# Mutational analysis of a minibinder against a bacterial GYD domain protein

The target was a bacterial GYD domain-containing protein, possibly a single domain of a longer chain. Its binding site was mainly helical and combined acidic side chains with small and hydrophobic residues. The binder was an 80-residue miniprotein. All structures and affinities described here were computed predictions, not experimental measurements.

Target sequence: MPRYVVLVNWTEQGVRNVKETLERTDSGGGIAEKHGLKLEQAYWTVGPYDMVAIFEAPDDEALSAHLLEIGSLGNVRTTTLRAYDEEEMSGILRRLA

Starting binder sequence: SLARQERAARLIVRALREAGVPAELQRGRRVVLDGSPRDREIYGDAMSQLQRVVTTAPPEERDARYDEIAADLLRRLRAR

Predicted structure:
């Protein structure tokens, strides 16, 4: 299943209620299951992003539905990277002549 | 609070188990379930409602709302 790296910034509302971040992340993992996603890992980070979350998703549409649902709650903005593991990257490289 | 989060997670796991969906808590608050796609959809709807409560409800109202969500989760799982 395709993997995605989701980089998270708090909105003003999200940072104002930061004490709830563990609960929001756990319930967000549950919402992800509704869309067929699996939350593999989540980390809270120091730097230009506030969290990073790693999801598996069946396709881009399922990921997009999840991200729209969690975004509509007003606590986060996200930036998403399609990620490839070593096996997938090996397949990509085989396309190069 | 952490205590409220842990209480909510226990209610959810109890509802899942009562409906025949294997479930457990990891680290006192993270629900892990072994359910069908339909079970996961119903569970995810409950988690969406829970996150709305956390986002919009005053802390003193949250336990009652969590009770309602867990009861609704059980009813919907039993009706599937």
């Amino acid at each position: 299943m395709p993997r995605y790296v989701v980089l998270v910034n708090w909105t003003e509302q999200g940072v104002r209620n930061v004490k709830e971040t563990l609960e929001r992340t756990d319930s967000g993992g549950g919402i992800a299951e509704k869309h067929g996603l699996k939350l593999e890992q989540a980390y809270w980070t120091v730097g230009p992003y506030d969290m990073v979350a790693i999801f598996e998703a069946p396709d881009d549409e399922a990921l997009s539905a999840h991200l729209l649902e969690i975004g509509s709650l007003g606590n986060v903005r996200t930036t998403t990277l399609r990620a490839y593991d070593e096996e997938e990257m090996s397949g990509i490289l085989r396309r190069l002549a | 609070s952490l205590a409220r989060q842990e209480r909510a997670a226990r209610l959810i796991v109890r509802a899942l188990r009562e409906a025949g969906v294997p479930a457990e808590l990891q680290r006192g608050r993270r629900v892990v379930l072994d359910g069908s796609p339909r079970d996961r959809e119903i569970y995810g709807d409950a988690m969406s409602q829970l996150q709305r409560v956390v986002t919009t409800a005053p802390p003193e109202e949250r336990d009652a709302r969590y009770d309602e969500i867990a009861a609704d989760l059980l009813r919907r799982l039993r009706a599937r």

Each mutant was made from, and compared with, the current lead, meaning the best design up to that point. Mutations always refer to the binder.

## The second and third helices

The first mutation was Gln51→Thr, in helix 2. The glutamine hydrogen-bonded to the target's Ser27 and Arg24 backbone, and packed against Arg24, Ile31 and Leu73. Predicted affinity fell. Threonine kept Ser27 and Leu73 but was probably too short to reach the rest.

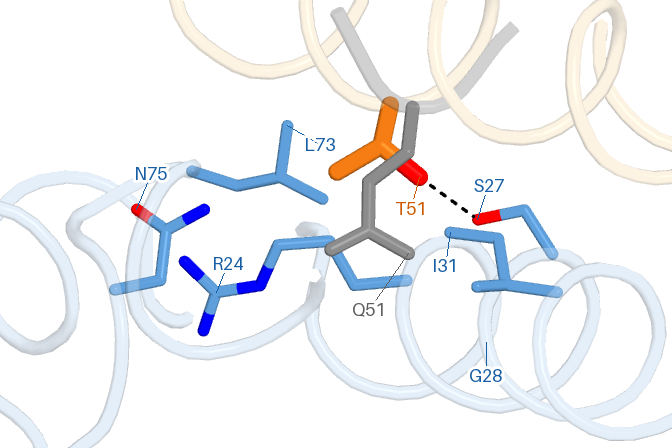
Gln51→Thr near target Arg24, Ser27, Ile31 and Leu73, with the old side chain gray, the new one orange and target residues blue. These views use one predicted model apiece and draw its polar contacts as dashes; some don't hold up in repeat predictions, and the text doesn't count them.

Arg65→Ala shortened a helix 3 residue that had no stable contact with the target. Predicted affinity was essentially unchanged, and the lead was retained. Alanine made no lasting contact either, as expected outside the interface.

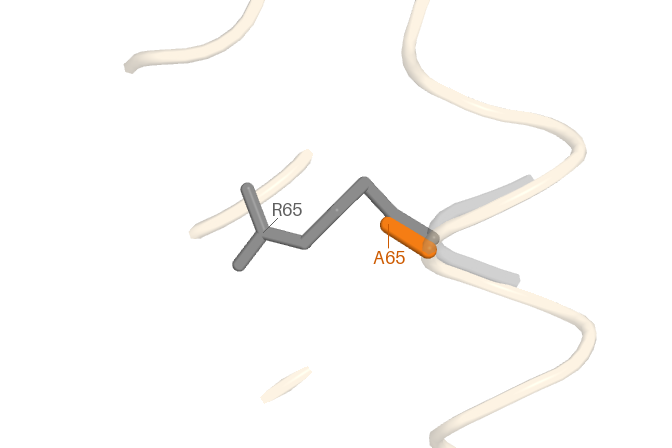
Arg65→Ala, with no target residue close enough to draw.

## The first helix and its surroundings

Gln5→Arg, in helix 1, was paired with Ser48→Val, in helix 2. Gln5 lay against target Glu23, while Ser48 touched Ile31 and hydrogen-bonded to Glu69. Predicted affinity rose, making this mutant the current lead. Arg5 packed against Leu22 and Glu23 and formed a salt bridge with Asp26, although binder Arg29 lost its own. Val48 rested on Ile31 and Glu69. Either charge pairing or added nonpolar packing could explain the gain.

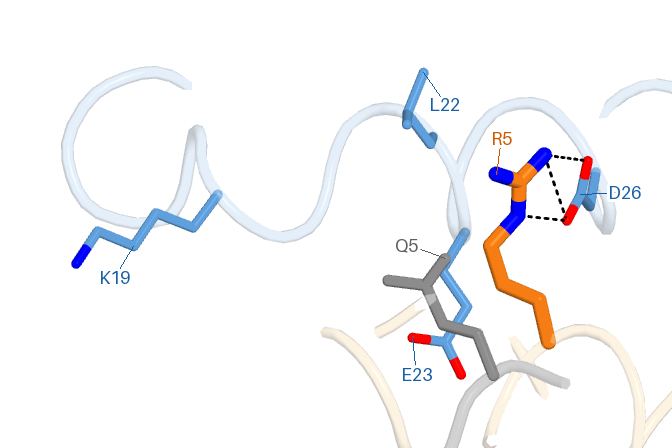
Gln5→Arg beside target Leu22, Glu23 and Asp26.

Arg5→His then replaced the arginine spanning target Leu22, Glu23 and Asp26. Predicted affinity rose again, and histidine was carried forward. It packed against Glu23 and Asp26 and hydrogen-bonded to the latter, while binder Arg29 regained its salt bridge. The compact ring may have let both residues share the aspartate.

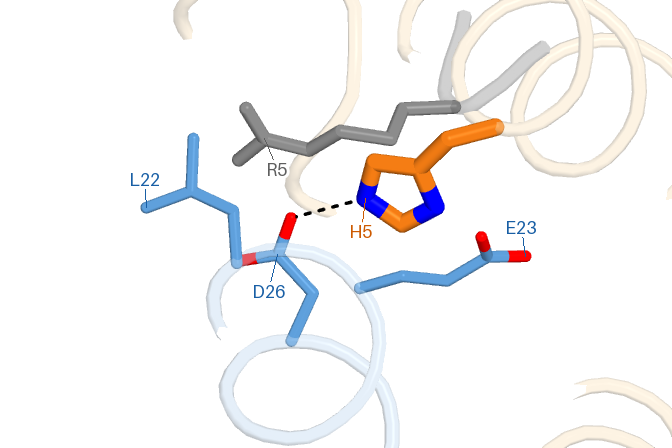
Arg5→His beside target Leu22, Glu23 and Asp26.

Arg30→Phe altered a strand 2 residue that only grazed target Asp26 and Leu39. Predicted affinity fell sharply, and no reliable complex was modelled. Such light contacts hardly explained the loss, though positive charge near Asp26 may have mattered.

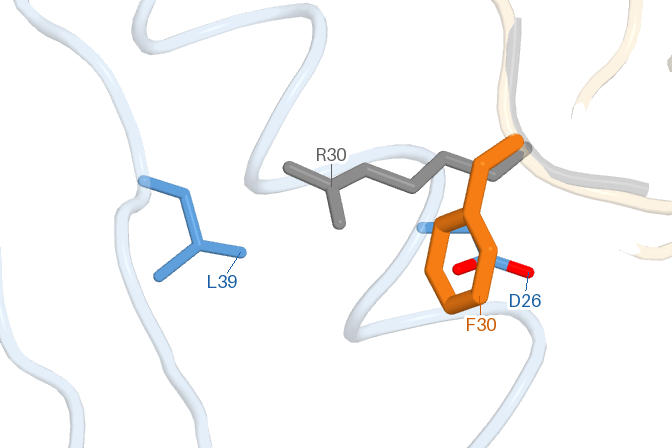
Arg30→Phe overlaid on the lead's pose, near target Asp26 and Leu39.

## Around the target's Glu20, Glu23 and Asp26

The next mutant combined Leu50→Met in helix 2 with Tyr66→Arg in helix 3. In the current lead, Leu50 brushed target Ser27 and Tyr66 had no persistent contact. A large fall in predicted affinity followed. Both new residues merely skimmed Glu23, and binder Arg29, Tyr43 and Val54 lost packing contacts. The original pair may have supported the binder's own fold.

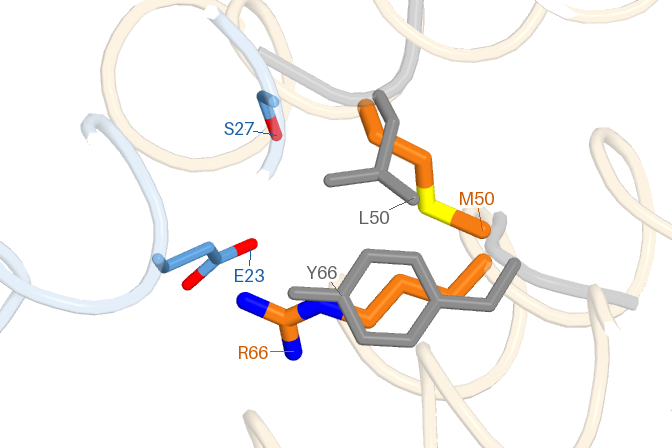
Leu50→Met and Tyr66→Arg near target Glu23 and Ser27.

Val54→Ala, at a helix 2 position resting on target Glu20 and Glu23, was combined with Tyr66→Leu at the non-contacting helix 3 position. Predicted affinity fell. Alanine scarcely reached Glu23, Leu66 stayed clear, and binder Arg62 lost its salt bridge to Glu20. Lost bulk at position 54 was a plausible cause, though it was not isolated.

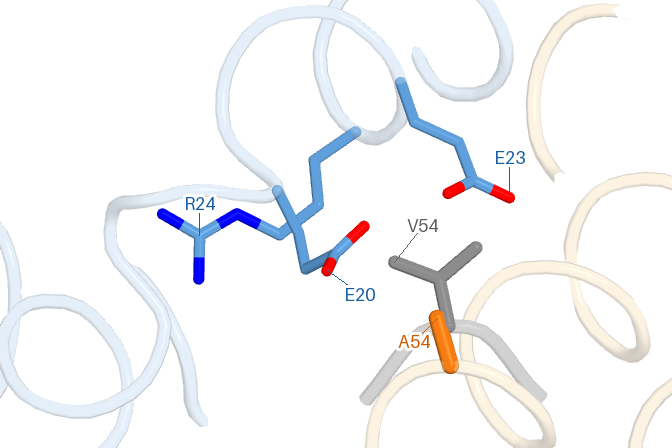
Val54→Ala facing target Glu20, Glu23 and Arg24.

His5→Asn exchanged the ring that touched target Glu23 and hydrogen-bonded to Asp26. The mutant's predicted affinity fell below the lead's. Asparagine, like the original glutamine, touched only Glu23, suggesting that this position benefited from engaging Asp26.

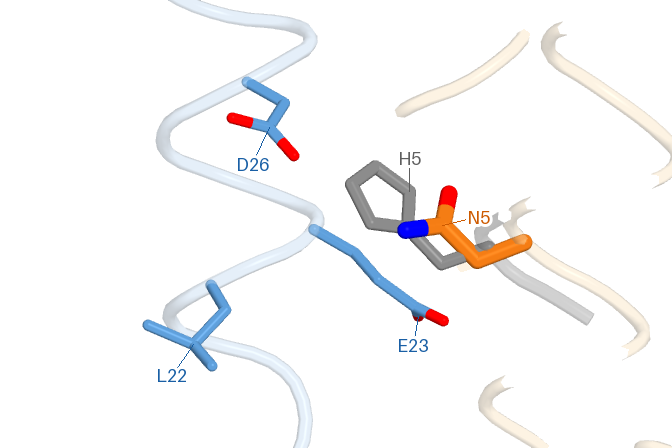
His5→Asn beside target Leu22, Glu23 and Asp26.

## The helix-to-helix face and adjoining strand

Tyr43→Ser removed a helix 2 aromatic ring lying over target Gly30 and Glu33. Predicted affinity fell steeply, with no dependable binding pose. Glycine leaves a flat patch on a helix, which tyrosine could presumably cover and serine could not.

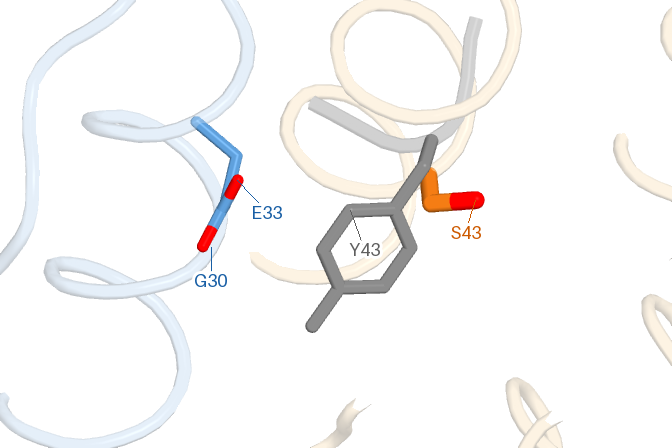
Tyr43→Ser overlaid on the lead's pose, opposite target Gly30 and Glu33.

Gln51→Tyr enlarged the residue that hydrogen-bonded to target Arg24 and Ser27 and touched Leu73. The fall in predicted affinity was large, and the binder could not be placed with confidence. A rigid ring probably could not fit this space or reproduce the amide's hydrogen bonds.

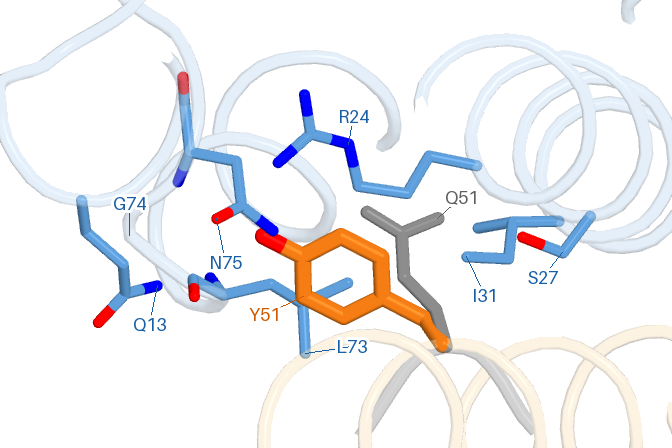
Gln51→Tyr overlaid on the lead's pose, among target Arg24, Ser27, Ile31 and Leu73.

Arg29→Lys in strand 2 accompanied Met47→Gln in helix 2. Arg29 formed a salt bridge with target Asp26, and Met47 covered Ser27 and Gly30. Together they brought a steep fall in predicted affinity. Lysine only brushed Leu22 and Asp26. Gln47 kept the packing and hydrogen-bonded to Ser27, but binder Gln51 lost its bond to that serine. Competition for the serine, the missing salt bridge, or both may have been responsible.

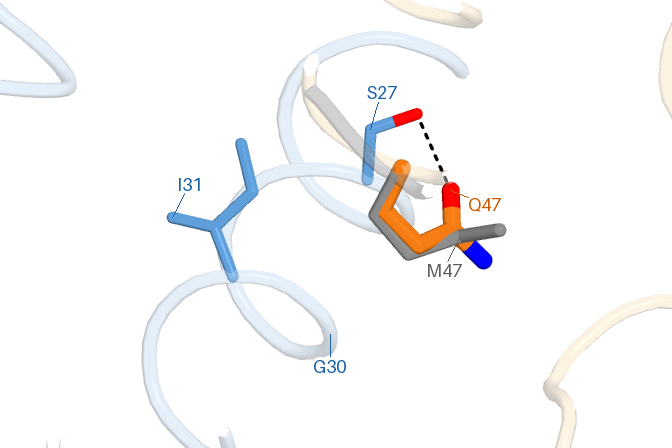
Met47→Gln against target Ser27, Gly30 and Ile31.

Arg40→Lys and Thr55→Leu changed opposite ends of the contact stretch of helix 2. Arg40 paired with target Glu33, while Thr55 touched Gln13 and hydrogen-bonded to Asn75. Predicted affinity fell greatly, and no credible pose emerged. Leucine lacks threonine's hydroxyl, a possible cause that this pair alone could not establish.

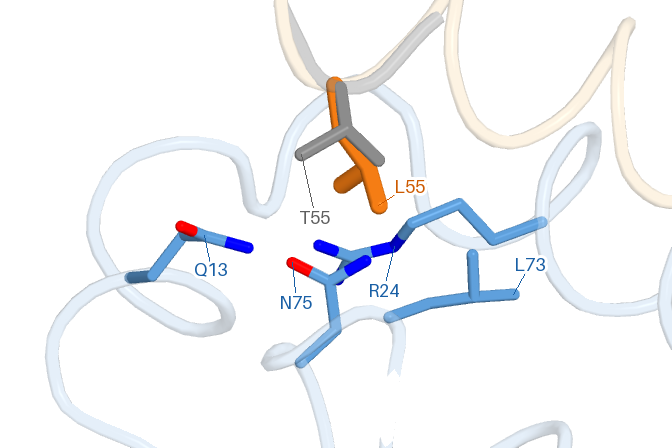
Thr55→Leu overlaid on the lead's pose, near target Gln13 and Asn75.

Gln51→Asn shortened the side chain contacting target Arg24, Ser27 and Leu73, while Thr55→His replaced the partner of Gln13 and Asn75. Predicted affinity fell. Asn51 preserved the hydrogen bonds but no longer packed against Arg24, and His55 bonded to Gln13 instead of Asn75. Polar groups alone seemed insufficient without the original reach and geometry.

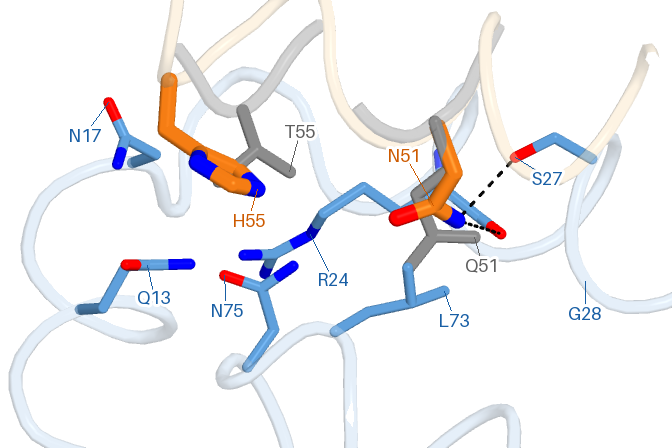
Gln51→Asn and Thr55→His near target Gln13, Arg24, Ser27, Leu73 and Asn75.

In strand 2, Arg29→Trp replaced the salt-bridge partner of target Asp26, and Leu33→Gln replaced a residue resting on target Glu33. Predicted affinity fell markedly, leaving the binding mode unresolved. Tryptophan cannot form that salt bridge, and glutamine may have weakened nonpolar packing.

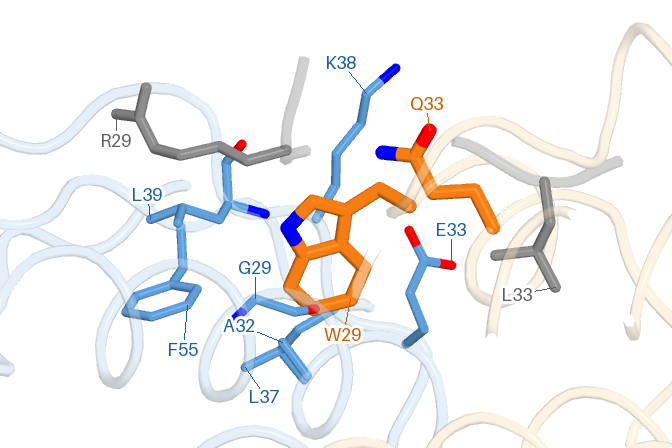
Arg29→Trp and Leu33→Gln overlaid on the lead's pose, near target Glu33, Leu37 and Leu39.

Arg30→Tyr was tested with Arg52→Tyr in helix 2. The first arginine lightly touched target Asp26 and Leu39, and the second lay against Leu73. The result was a large fall in predicted affinity and no trustworthy complex. Both mutations removed positive charge facing an acidic target, and an aromatic ring at position 30 had already been costly alone.

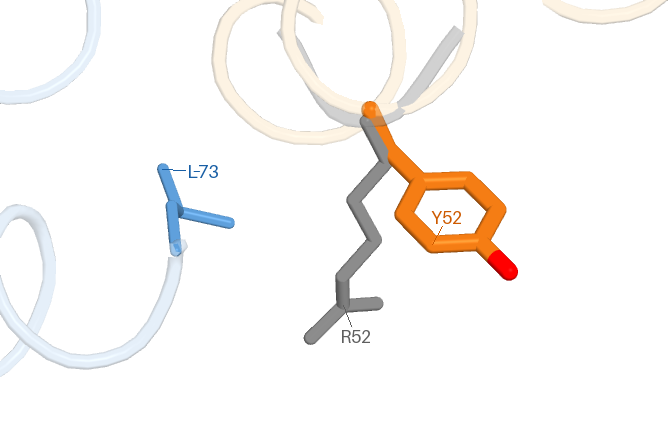
Arg52→Tyr overlaid on the lead's pose, beside target Leu73.

Met47→Gly removed the side chain covering target Ser27 and Gly30, while Thr55→Trp enlarged the one beside Gln13 and Asn75. Predicted affinity fell far below the lead's, without a well-defined pose. Glycine could have left a gap and destabilized the helix, and tryptophan could have crowded its polar neighbors.

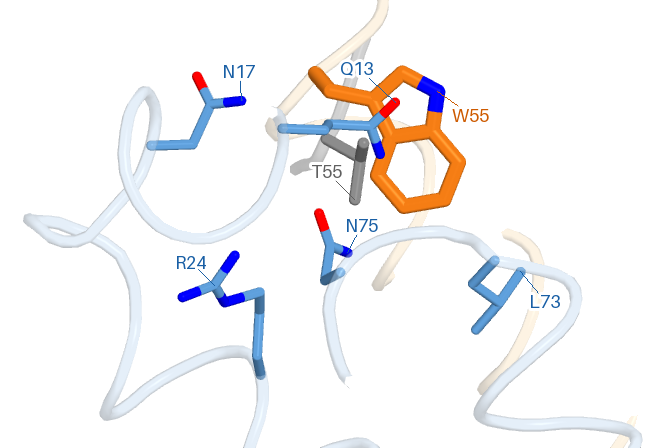
Thr55→Trp near target Gln13, Asn17, Leu73 and Asn75.

## Opposite the target's Glu33 and Glu20

Arg40→Lys, at the residue paired with target Glu33, was next combined with Val54→Leu, at the residue resting on Glu20 and Glu23. Predicted affinity rose, and this mutant became the current lead. Lysine kept the salt bridge, while leucine extended the packing to Arg24, probably along the nonpolar stems of these charged side chains. The gain could not be assigned to either alone, but tolerance of Lys40 here pointed to Thr55→Leu as the likelier cause of the earlier loss.

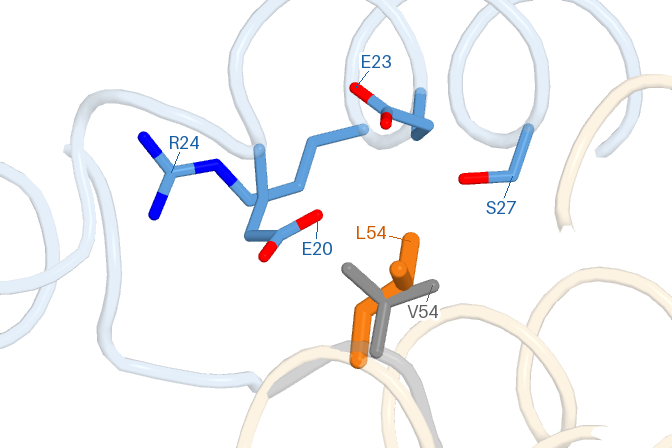
Val54→Leu against target Glu20, Glu23 and Arg24.

Lys40→Glu reversed the charge paired with target Glu33, and Leu54→Arg charged the residue lying across Glu20, Glu23 and Arg24. Predicted affinity fell sharply, and no convincing complex formed in the model. Glu40 would be expected to repel Glu33, while Arg54 may have fitted poorly beside Arg24.

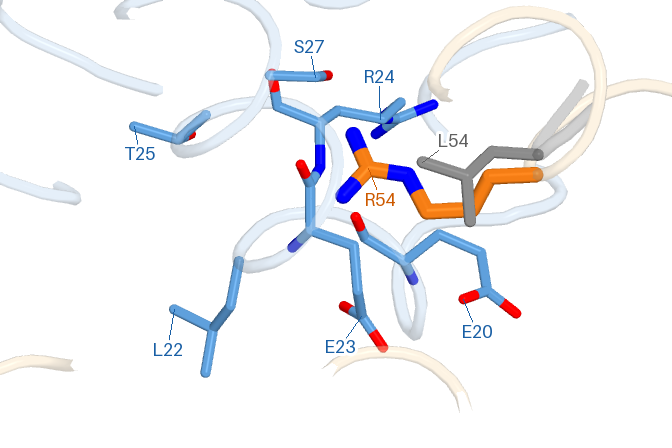
Leu54→Arg overlaid on the lead's pose, near target Glu20, Glu23 and Arg24.

## The resulting interface

The best design carried Gln5→His, Arg40→Lys, Ser48→Val and Val54→Leu. Its predicted affinity was far above the starting design's, and its interface was modelled with confidence.

Final binder sequence: SLARHERAARLIVRALREAGVPAELQRGRRVVLDGSPRDKEIYGDAMVQLQRVLTTAPPEERDARYDEIAADLLRRLRAR

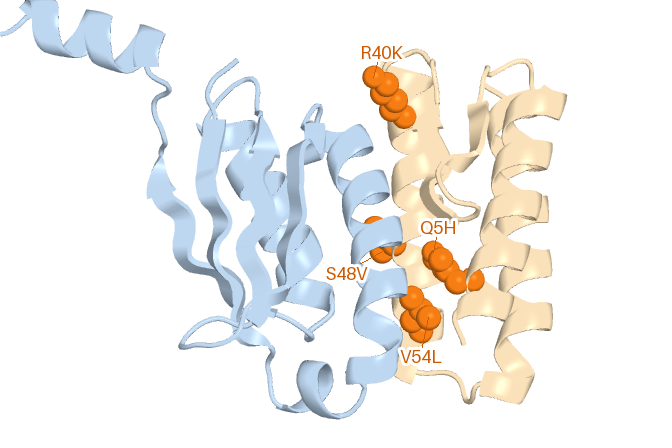
The final complex, with the target pale blue, the binder pale orange and side chains differing from the start as orange spheres.

The predictions favored a binder whose second helix carried the interface. Tyr43 and Met47 covered the small target residues Gly30 and Ser27, while Val48 and Leu54 supplied medium-sized nonpolar groups against target Ile31 and the Glu20, Glu23 and Arg24 patch, respectively. Position 51 favored a full-length glutamine reaching target Arg24 and Ser27, and position 55 a small hydroxyl-bearing residue beside Asn75.

Around this face, the predictions favored partners for the target's acids: binder His5, Arg29 and Arg30 around Asp26, a positive residue at position 40 for Glu33, and Arg62 for Glu20. They disfavored shrinking Tyr43, replacing Gln51, shortening His5 to asparagine and placing an aromatic ring at position 30. With less certainty, since the mutations came in pairs, they also argued against bulk at 55, negative charge at 40, alanine or arginine at 54, and replacing Arg29 or Met47.